Residue edits in a nanobody directed at a bacterial cupin-domain protein

The target was a cupin 2 conserved barrel domain-containing protein from a bacterial candidate phylum. The site addressed here posed a mixed chemical problem. Lysines and acidic residues lay close to one another around a nonpolar surface of proline, alanine, valine, leucine and an exposed tryptophan. A binder had to cover the nonpolar part while placing each of its own charges beside an opposite one, since a misplaced charge could cost as much as a missing contact. Every structure and every outcome below was computed from predicted models of the interface, and none was measured; whether any of these designs binds in reality is unknown.

Target sequence: MPYKLTKNTDVPKADKFGISLAVYSDIGDCGFVIVETQTGHNQEFYDVASTYHYIVLEGNGSFFLDDEEVPVEKGDHVSILPNTRIYYQGKMKLVLITNPAWKAENEVETKPTVW

Starting nanobody sequence: QVQLVESGGGLVQAGDSLRLSCAASGRTDSTYAYAWFRQAPGKEREFVAAILTIASLKYYADSVRGRFTISKDNAKNTVNLRMNSLKSEDTAIYYCAALVSKDHLSVLKAEAIDYWGQGTQVTVSS

Predicted starting complex, target first:
Amino acid sequence: MPYKLTKNTDVPKADKFGISLAVYSDIGDCGFVIVETQTGHNQEFYDVASTYHYIVLEGNGSFFLDDEEVPVEKGDHVSILPNTRIYYQGKMKLVLITNPAWKAENEVETKPTVW
Amino acid sequence: QVQLVESGGGLVQAGDSLRLSCAASGRTDSTYAYAWFRQAPGKEREFVAAILTIASLKYYADSVRGRFTISKDNAKNTVNLRMNSLKSEDTAIYYCAALVSKDHLSVLKAEAIDYWGQGTQVTVSS
């Protein structure tokens, strides 16, 4: 088939660090994730291999990238190179694309954040 | 080689809770993830829940999210599934599964699992 439909009801869901995830695992070389949060990602982390692309679908907030605050709002895209510390705050719905696809061994948790 | 032995299955009524345990033995130090799958009569084996050993990240199928909880006891080397608010649709043989490969996304697919237990029956009567 030259295409694949993956229904949201068929994808695994996870909750961690204040965010809810829907993980689309069958889609080529990239990872695709829908993120929903009322407050933000309350654990700082970095990925040693993947570039993280976030698109804000709903809401607004701030990304904290190597301790620099980057305000975002609906429609914004932020790309984050490997080895950049990440956490974020806000009531948001995001698309996350990881290139290459996320692997758990590549994610390093550094510190919990204070709200 | 990893051996997986499930326990805790049984007959319960709708709305009840049940706890399944999976005892893992053998060369478990290289296991990347553990999962529970289930198979209802006449259906394919379907994903229920998974836990990644490195990150303690937990994944759930939509049909069980909010009702089931996967956990791992590292001291006892057991993987547990607490099942709350059981429904007749949860009736199935529940299988413990282990994945050694570091491609964690494969743990969500039955065809990628490296080791299976023999299963434990859960029957939910209305």
């Amino acid at each position: 088939m030259p295409y694949k439909l993956t229904k949201n009801t068929d994808v695994p869901k996870a909750d961690k660090f204040g965010i809810s995830l829907a993980v689309y695992s069958d889609i080529g070389d990239c990872g695709f994730v829908i993120v929903e949060t009322q407050t933000g990602h309350n654990q700082e982390f970095y990925d040693v291999a993947s570039t993280y692309h976030y698109i804000v679908l709903e809401g607004n907030g701030s990304f904290f990238l190597d301790d620099e605050e980057v305000p975002v709002e609906k429609g914004d895209h932020v790309s984050i190179l490997p080895n950049t510390r990440i956490y974020y705050q806000g009531k948001m719905k995001l698309v996350l694309i990881t290139n290459p696809a996320w692997k758990a061994e590549n994610e390093v948790e550094t510190k919990p954040t204070v709200w | 080689q990893v051996q997986l032995v499930e326990s805790g299955g049984g007959l319960v009524q709708a709305g009840d809770s049940l706890r399944l345990s999976c005892a893992a033995s053998g060369r478990t130090d290289s296991t990347y993830a553990y999962a529970w799958f289930r198979q209802a009569p006449g259906k394919e084996r379907e994903f229920v829940a998974a836990i990644l050993t490195i990150a303690s990240l937990k994944y759930y199928a939509d049909s069980v999210r909010g009702r089931f909880t996967i956990s791992k006891d590292n001291a006892k080397n057991t993987v547990n599934l607490r099942m709350n608010s059981l429904k007749s649709e949860d009736t199935a043989i529940y299988y413990c599964a282990a994945l050694v490969s570091k491609d964690h996304l494969s743990v969500l697919k039955a065809e990628a699992i490296d080791y299976w237990g023999q299963g434990t029956q859960v029957t939910v009567s209305s």

Numbering runs sequentially along each chain. In the starting model, the binder's CDR2 supplied much of the nonpolar contact: L52 rested on target W102, L57 on K16 and W102, and Y59 on P12, A14 and V23. From CDR3, K102 lay against E105, H104 against W102 and L108 against P12, while K109 sat near the like-charged K4. In CDR1, the Y32 side chain hydrogen-bonded to E105 and to the backbone of A104. The framework added F47 on P12, a backbone-to-backbone hydrogen bond between Y60 and K13, and salt bridges from D62 to K13 and from R65 to D15. This design was the first template.

Step 1 paired L57W in CDR2 with H104Y in CDR3. The variant was set against the template, and its binding to the target was predicted to be inferior, so the template stood. Both original residues had touched target W102, but the model gave no reliable placement for either replacement. The contacts do not explain the loss, since tryptophan and tyrosine both offer aromatic surface to such a neighbor.

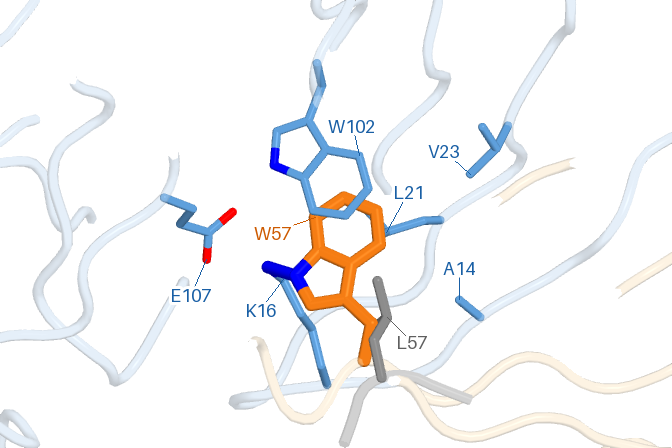
Close-up of L57W, with the old side chain in gray, the new one in orange and target residues A14, K16, L21, V23, W102 and E107 in blue. These views use one predicted model apiece and draw its polar contacts as dashes; the text follows the consensus of the predictions, so the two can differ.

Step 2 combined L57P and Y59I in CDR2 with K102H and K109A in CDR3. With these edits applied, contact with the target was expected to weaken, and the template was kept. The edits replaced the L57 contact with K16 and W102, the Y59 contact with P12, A14 and V23, and the K102 contact with E105; K109 had only sat near K4. None of the new side chains could be placed dependably. One plausible cost was at 102, where histidine, largely uncharged at neutral pH, would suit acidic E105 less well than lysine.

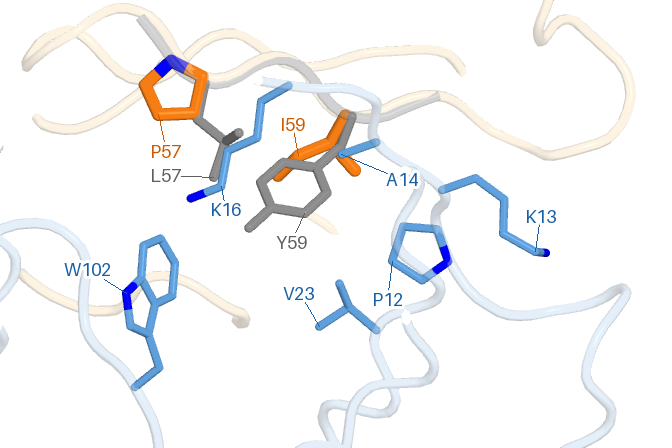
Close-up of Y59I and L57P, laid onto the earlier design's pose, with target residues P12, K13, A14, K16, V23 and W102.

Step 3 brought together L57Y, Y59K, L105F and L108S. The predicted outcome of this set for engagement of the target was a loss, and the template did not change. L57 and Y59 had covered nonpolar surface, L108 had rested on P12, and L105 had made only slight contact with V23. The replacements had no trustworthy position in the model. Lysine at 59 probably fitted poorly, because it would bring a charge to the nonpolar group P12, A14 and V23.

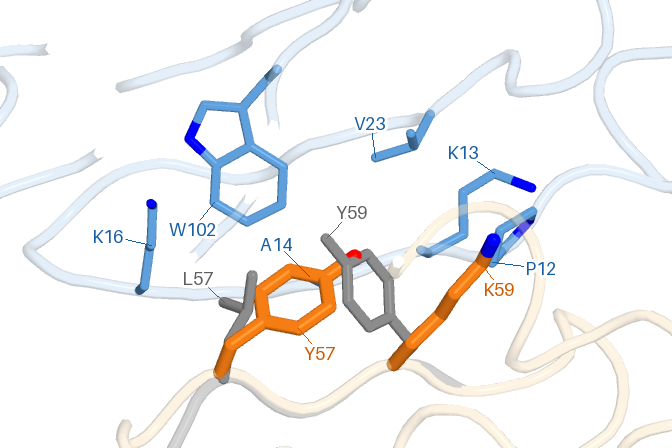
Close-up of L57Y and Y59K, laid onto the earlier design's pose, with target residues P12, K13, A14, K16, V23 and W102.

Step 4 joined two CDR2 edits, A55G and L57W. Relative to the template, the pair did not alter the predicted association with the target, and it was not carried forward. W57 kept the contacts of L57 with K16 and W102 and added L21. G55 gave up the faint contact that A55 had made with A104. A small gain and a small loss may simply have cancelled.

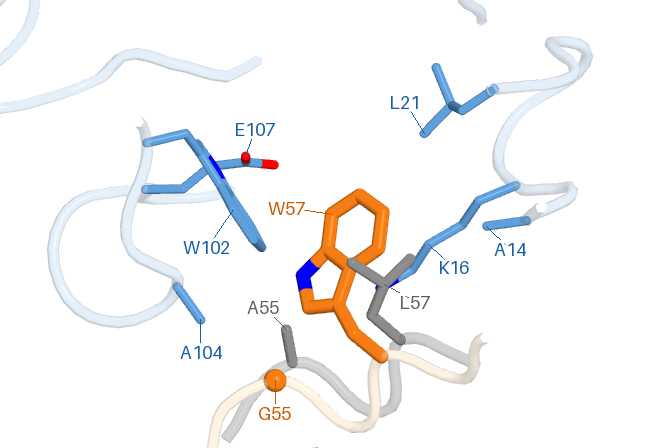
Close-up of L57W and A55G, with target residues A14, K16, L21, W102, A104 and E107.

Step 5 tested S56D in CDR2 with H104Y in CDR3. Set against the template, the variant was predicted to bind less well, and the template remained in place. S56 had made no lasting contact with the target, whereas H104 had lain against W102. Neither D56 nor Y104 was positioned with confidence, and the contacts offer no clear reason for the result.

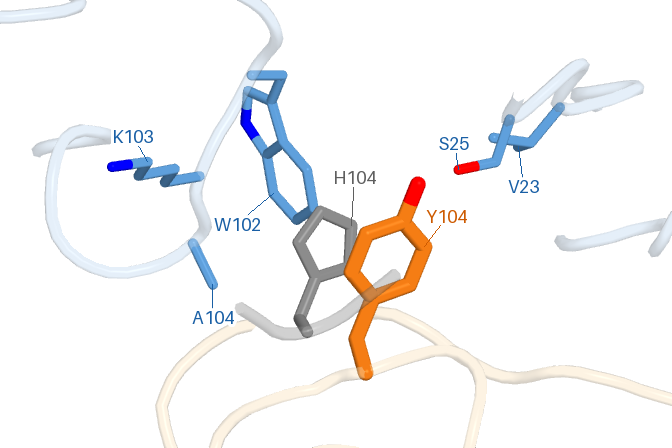
Close-up of H104Y, with target residues V23, S25, W102, K103 and A104.

Step 6 combined L52V in CDR2 with L108K in CDR3. Under these edits, contact with the target was expected to weaken, and the template was retained. L52 had covered part of W102 and L108 part of P12; the model could not settle where V52 or K108 would lie. A likely factor was the charge of K108, which nonpolar P12 could not pair with.

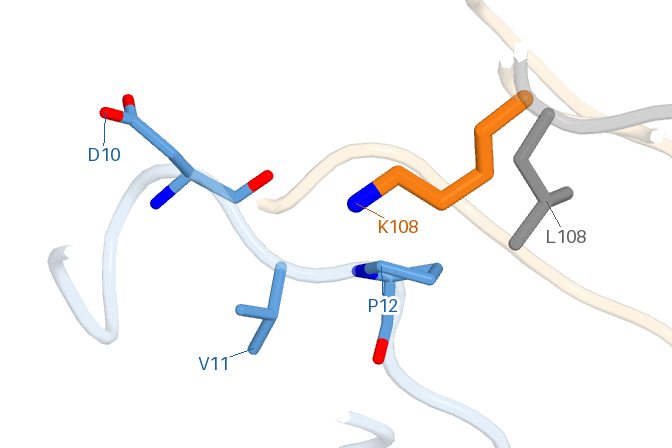
Close-up of L108K, laid onto the earlier design's pose, with target residues D10, V11 and P12.

Step 7 applied L57R and Y59F, both in CDR2. The predicted outcome for engagement of the target was a loss, and the template stayed as it was. L57 had met K16 and W102, and Y59 had met P12, A14 and V23, but the new contacts were left unresolved. Arginine at 57 would probably have been unwelcome beside K16, which carries the same charge.

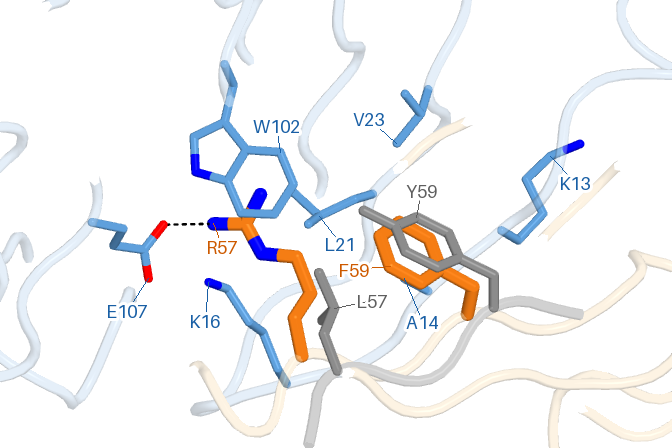
Close-up of L57R and Y59F, with target residues K13, A14, K16, L21, V23, W102 and E107.

Step 8 combined S56D in CDR2 with K102R, H104Y and L108F in CDR3. Relative to the template, this set strengthened the predicted association with the target, and the variant became the new template. R102 formed a salt bridge with E105, where K102 had only lain against it. Y104 kept W102 and added V23, F108 stayed on P12, and K109 no longer sat near K4. D56, like S56, made no lasting contact. Step 5 had tried S56D and H104Y alone on the same template and lost, so the reversal depended on adding K102R and L108F, though not on either one demonstrably. The new charge pairing with E105 is a reasonable partial explanation.

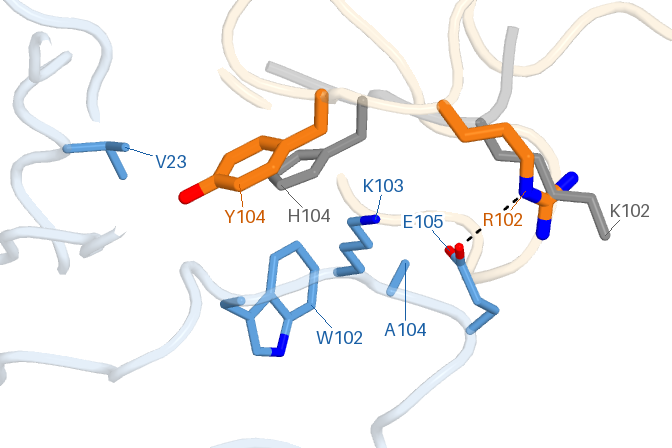
Close-up of H104Y and K102R, with target residues V23, W102, K103, A104 and E105.

Step 9 joined L52W in CDR2 with Y104M in CDR3. The variant was set against the new template, and its binding to the target was predicted to be far inferior; it was dropped. L52 had contacted W102, and Y104 had contacted both V23 and W102. No dependable arrangement emerged for W52 or M104. The much larger side chain at 52 may have crowded a space that leucine had filled.

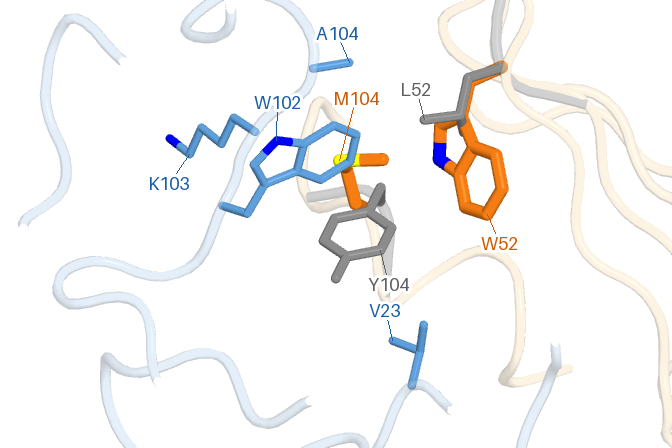
Close-up of Y104M and L52W, laid onto the earlier design's pose, with target residues V23, W102, K103 and A104.

Step 10 returned to A55G and L57W, now on the template from step 8. With the pair applied, contact with the target was expected to strengthen greatly, and the variant became the template. The backbone of G55 hydrogen-bonded to K16, where A55 had made no lasting contact. W57 reached K16, F17, L21 and W102, whereas L57 had met only K16 and W102. The wider nonpolar contact probably helped, but the pair had been neutral in step 4, so its value appeared to depend on the surrounding residues.

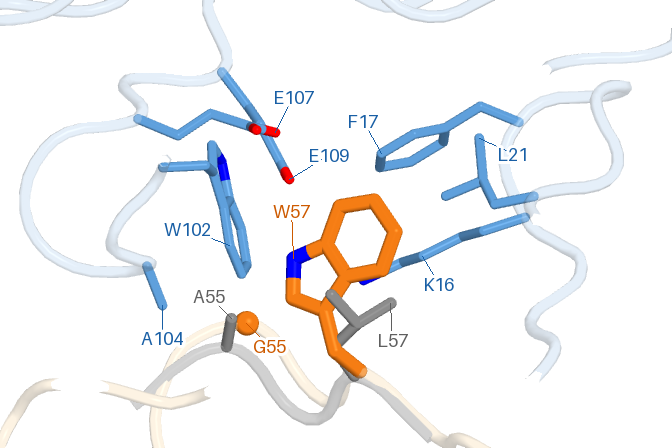
Close-up of L57W and A55G, with target residues K16, F17, L21, W102, A104, E107 and E109.

Step 11 placed leucine at two CDR2 positions, G55L and Y59L. The predicted outcome for engagement of the target was a large loss, and the template was left alone. The G55 backbone had bonded to K16, and Y59 had covered P12, A14 and V23; neither leucine had a reliable placement. Leucine at 59 is nonpolar but lacks tyrosine's ring and hydroxyl, which may have mattered there.

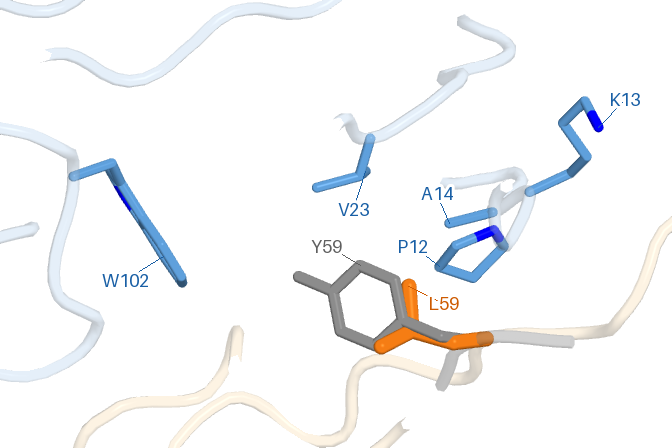
Close-up of Y59L, with target residues P12, K13, A14, V23 and W102.

Step 12 combined G55A, R102K, Y104H and F108L, returning four positions to their starting residues. Relative to the template, the set greatly weakened the predicted association with the target, and it was set aside. It removed the glycine whose backbone had bonded to K16, the Y104 contact with V23 and W102, and the F108 contact with P12. R102 had by then only grazed K103 and E105. The new contacts were too uncertain to read, though less aromatic surface in CDR3 may have contributed.

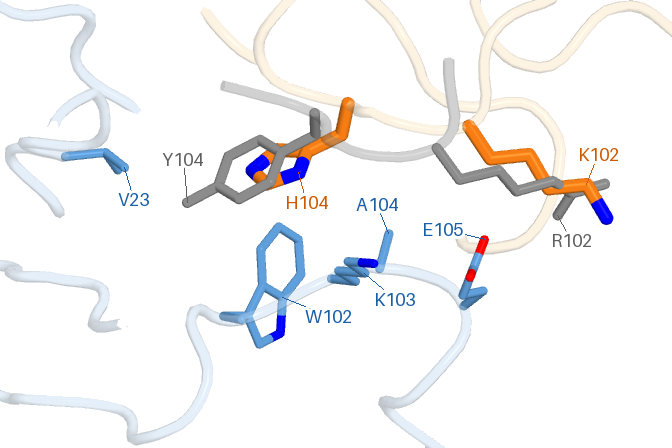
Close-up of Y104H and R102K, with target residues V23, W102, K103, A104 and E105.

Step 13 applied D56S and W57L, also returns to starting residues. Set against the template, the variant was predicted to bind far less well, and the template was unchanged. D56 had touched K16 only lightly, while W57 had covered K16, F17, L21 and W102. The positions of S56 and L57 were not resolved. Leucine's smaller nonpolar surface is the likeliest contributor.

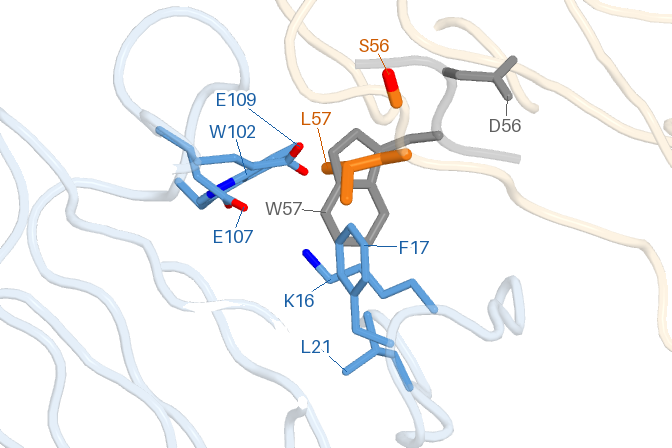
Close-up of W57L and D56S, with target residues K16, F17, L21, W102, E107 and E109.

Step 14 tested G55L with D56E in CDR2. With both applied, contact with the target was expected to weaken greatly, and the template was kept. Here the model did place the new residues. L55 lay against A104 and E107, but the backbone hydrogen bond from position 55 to K16 was gone. E56 lost the light contact of D56 with K16, and W57 exchanged L21 for E107. Nonpolar side chains had thus moved toward a charged glutamate, a poor match that may account for part of the loss.

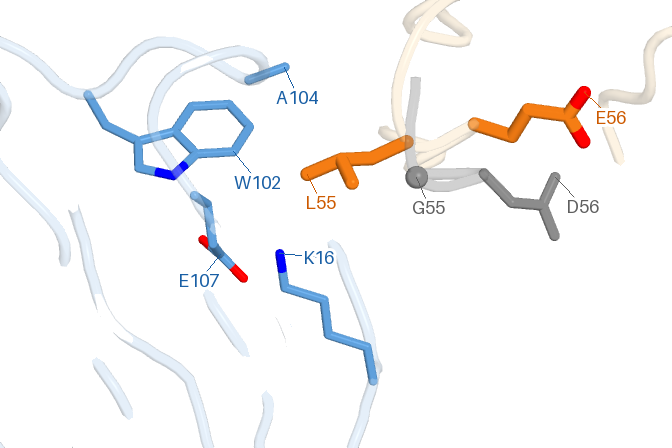
Close-up of G55L and D56E, with target residues K16, W102, A104 and E107.

Step 15 joined Y59N in CDR2 with Y104I in CDR3. The predicted outcome for engagement of the target was a large loss, and the variant was discarded. Y59 had covered P12, A14 and V23, and Y104 had covered V23 and W102; the model fixed neither replacement. Asparagine, small and polar, was probably a weak substitute against the nonpolar surface facing position 59.

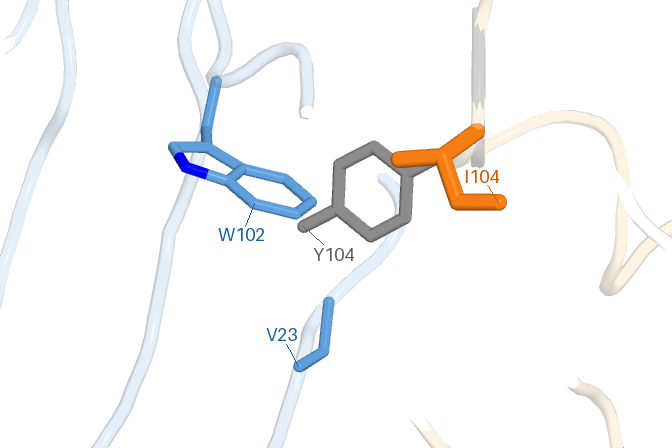
Close-up of Y104I, laid onto the earlier design's pose, with target residues V23 and W102.

Step 16 paired D29S in CDR1 with K58F in CDR2. Relative to the template, the pair strengthened the predicted association with the target, and the variant became the template. Neither D29 nor S29 held a lasting contact, and F58 touched K13 and A14 as lightly as K58 had. Elsewhere, the backbone hydrogen bond to K16 passed from G55 to D56, and Y32 lost its bond to the backbone of A104 while keeping the one to E105. These changes do not explain the gain.

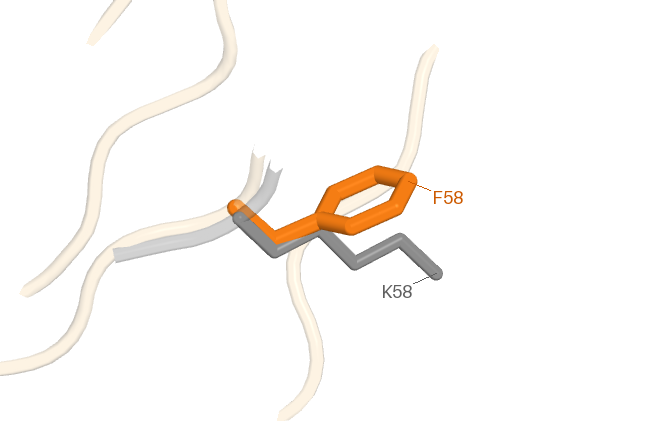
Close-up of K58F, with no target residue close enough to be drawn.

Step 17 combined Y32P in CDR1, W57Y and Y59R in CDR2, and L105D in CDR3. Set against the template, the variant was predicted to bind far less well, and the template stood. Y32 had hydrogen-bonded to E105, W57 had covered K16, L21 and W102, Y59 had covered P12, A14 and V23, and L105 had brushed V23, Y24, S25 and D26. The replacements could not be located with confidence. One probable cost was at 32, where proline's side chain cannot form a hydrogen bond with E105.

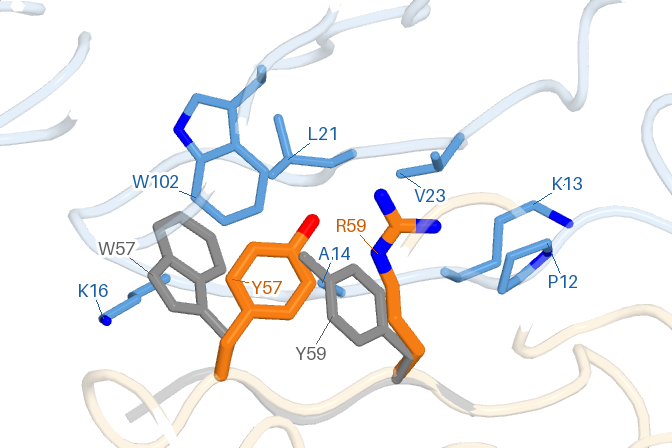
Close-up of W57Y and Y59R, laid onto the earlier design's pose, with target residues P12, K13, A14, K16, L21, V23 and W102.

Step 18 joined D56R in CDR2 with R102Y in CDR3. With both applied, contact with the target was expected to weaken greatly, and the template was retained. The D56 backbone had bonded to K16, and R102 had formed a salt bridge with E105; the model left both new side chains unsettled. The charge changes were probably unfavorable, adding a positive group near K16 and removing one near E105.

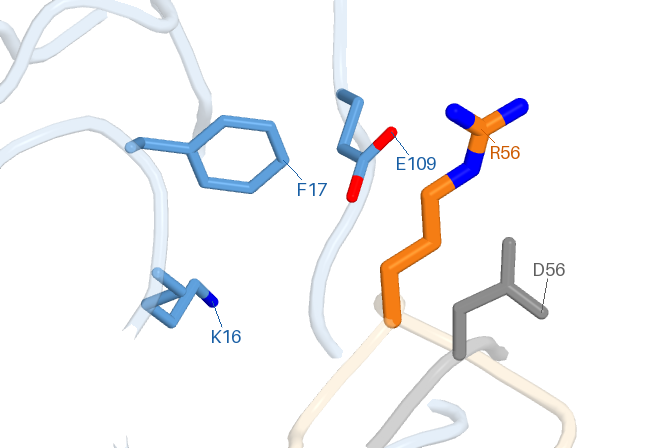
Close-up of D56R, with target residues K16, F17 and E109.

The best design overall was therefore the template from step 16, predicted to be far better than the starting nanobody. It carried D29S, A55G, S56D, L57W, K58F, K102R, H104Y and L108F.

Final nanobody sequence: QVQLVESGGGLVQAGDSLRLSCAASGRTSSTYAYAWFRQAPGKEREFVAAILTIGDWFYYADSVRGRFTISKDNAKNTVNLRMNSLKSEDTAIYYCAALVSRDYLSVFKAEAIDYWGQGTQVTVSS

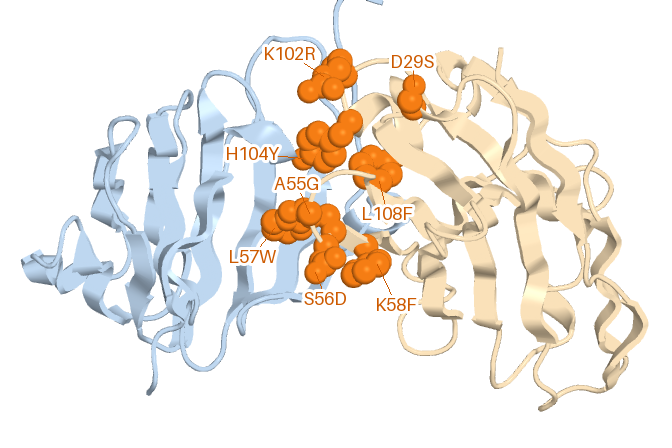
The whole final complex, with the target in pale blue, the binder in pale orange and the side chains that differ from the start as orange spheres.

Taken together, the predictions favored a binder that covers the nonpolar surface with fitted aromatic side chains and sets its charges opposite the target's. Every step changed at least two residues, so the lessons for single positions remain provisional.

Against K16, L21 and W102, tryptophan at 57 was favored alongside glycine at 55, but only once the CDR3 edits and D56 were present. Proline, tyrosine, arginine and a return to leucine at 57 all appeared in losing sets. At 55, alanine and leucine did too, which suggests keeping that position small. Against P12, A14 and V23, tyrosine at 59 was never bettered: isoleucine, lysine, phenylalanine, leucine, asparagine and arginine all came with losses. Leucine at 52 likewise outlasted valine and tryptophan beside W102.

In CDR3, E105 appeared to want a positive partner, with arginine at 102 favored over lysine, histidine or tyrosine. Tyrosine at 104 suited V23 and W102 in the better designs, though it failed in two early combinations. Phenylalanine at 108 was favored against P12, where serine, lysine and leucine accompanied losses. Tyrosine at 32 was worth keeping for its hydrogen bond to E105.

Aspartate at 56 fitted the best design, but its bond to K16 came from the backbone, so the need for that side chain is unproven. The benefit of S29 and F58 remains unexplained. The framework contacts of F47, Y60, D62 and R65 were never varied, and keeping them is the cautious choice. What the predictions most clearly advise against is positive charge beside K16 or against the nonpolar surface, bulk at 55, and the loss of aromatic surface at 57, 59 and 104.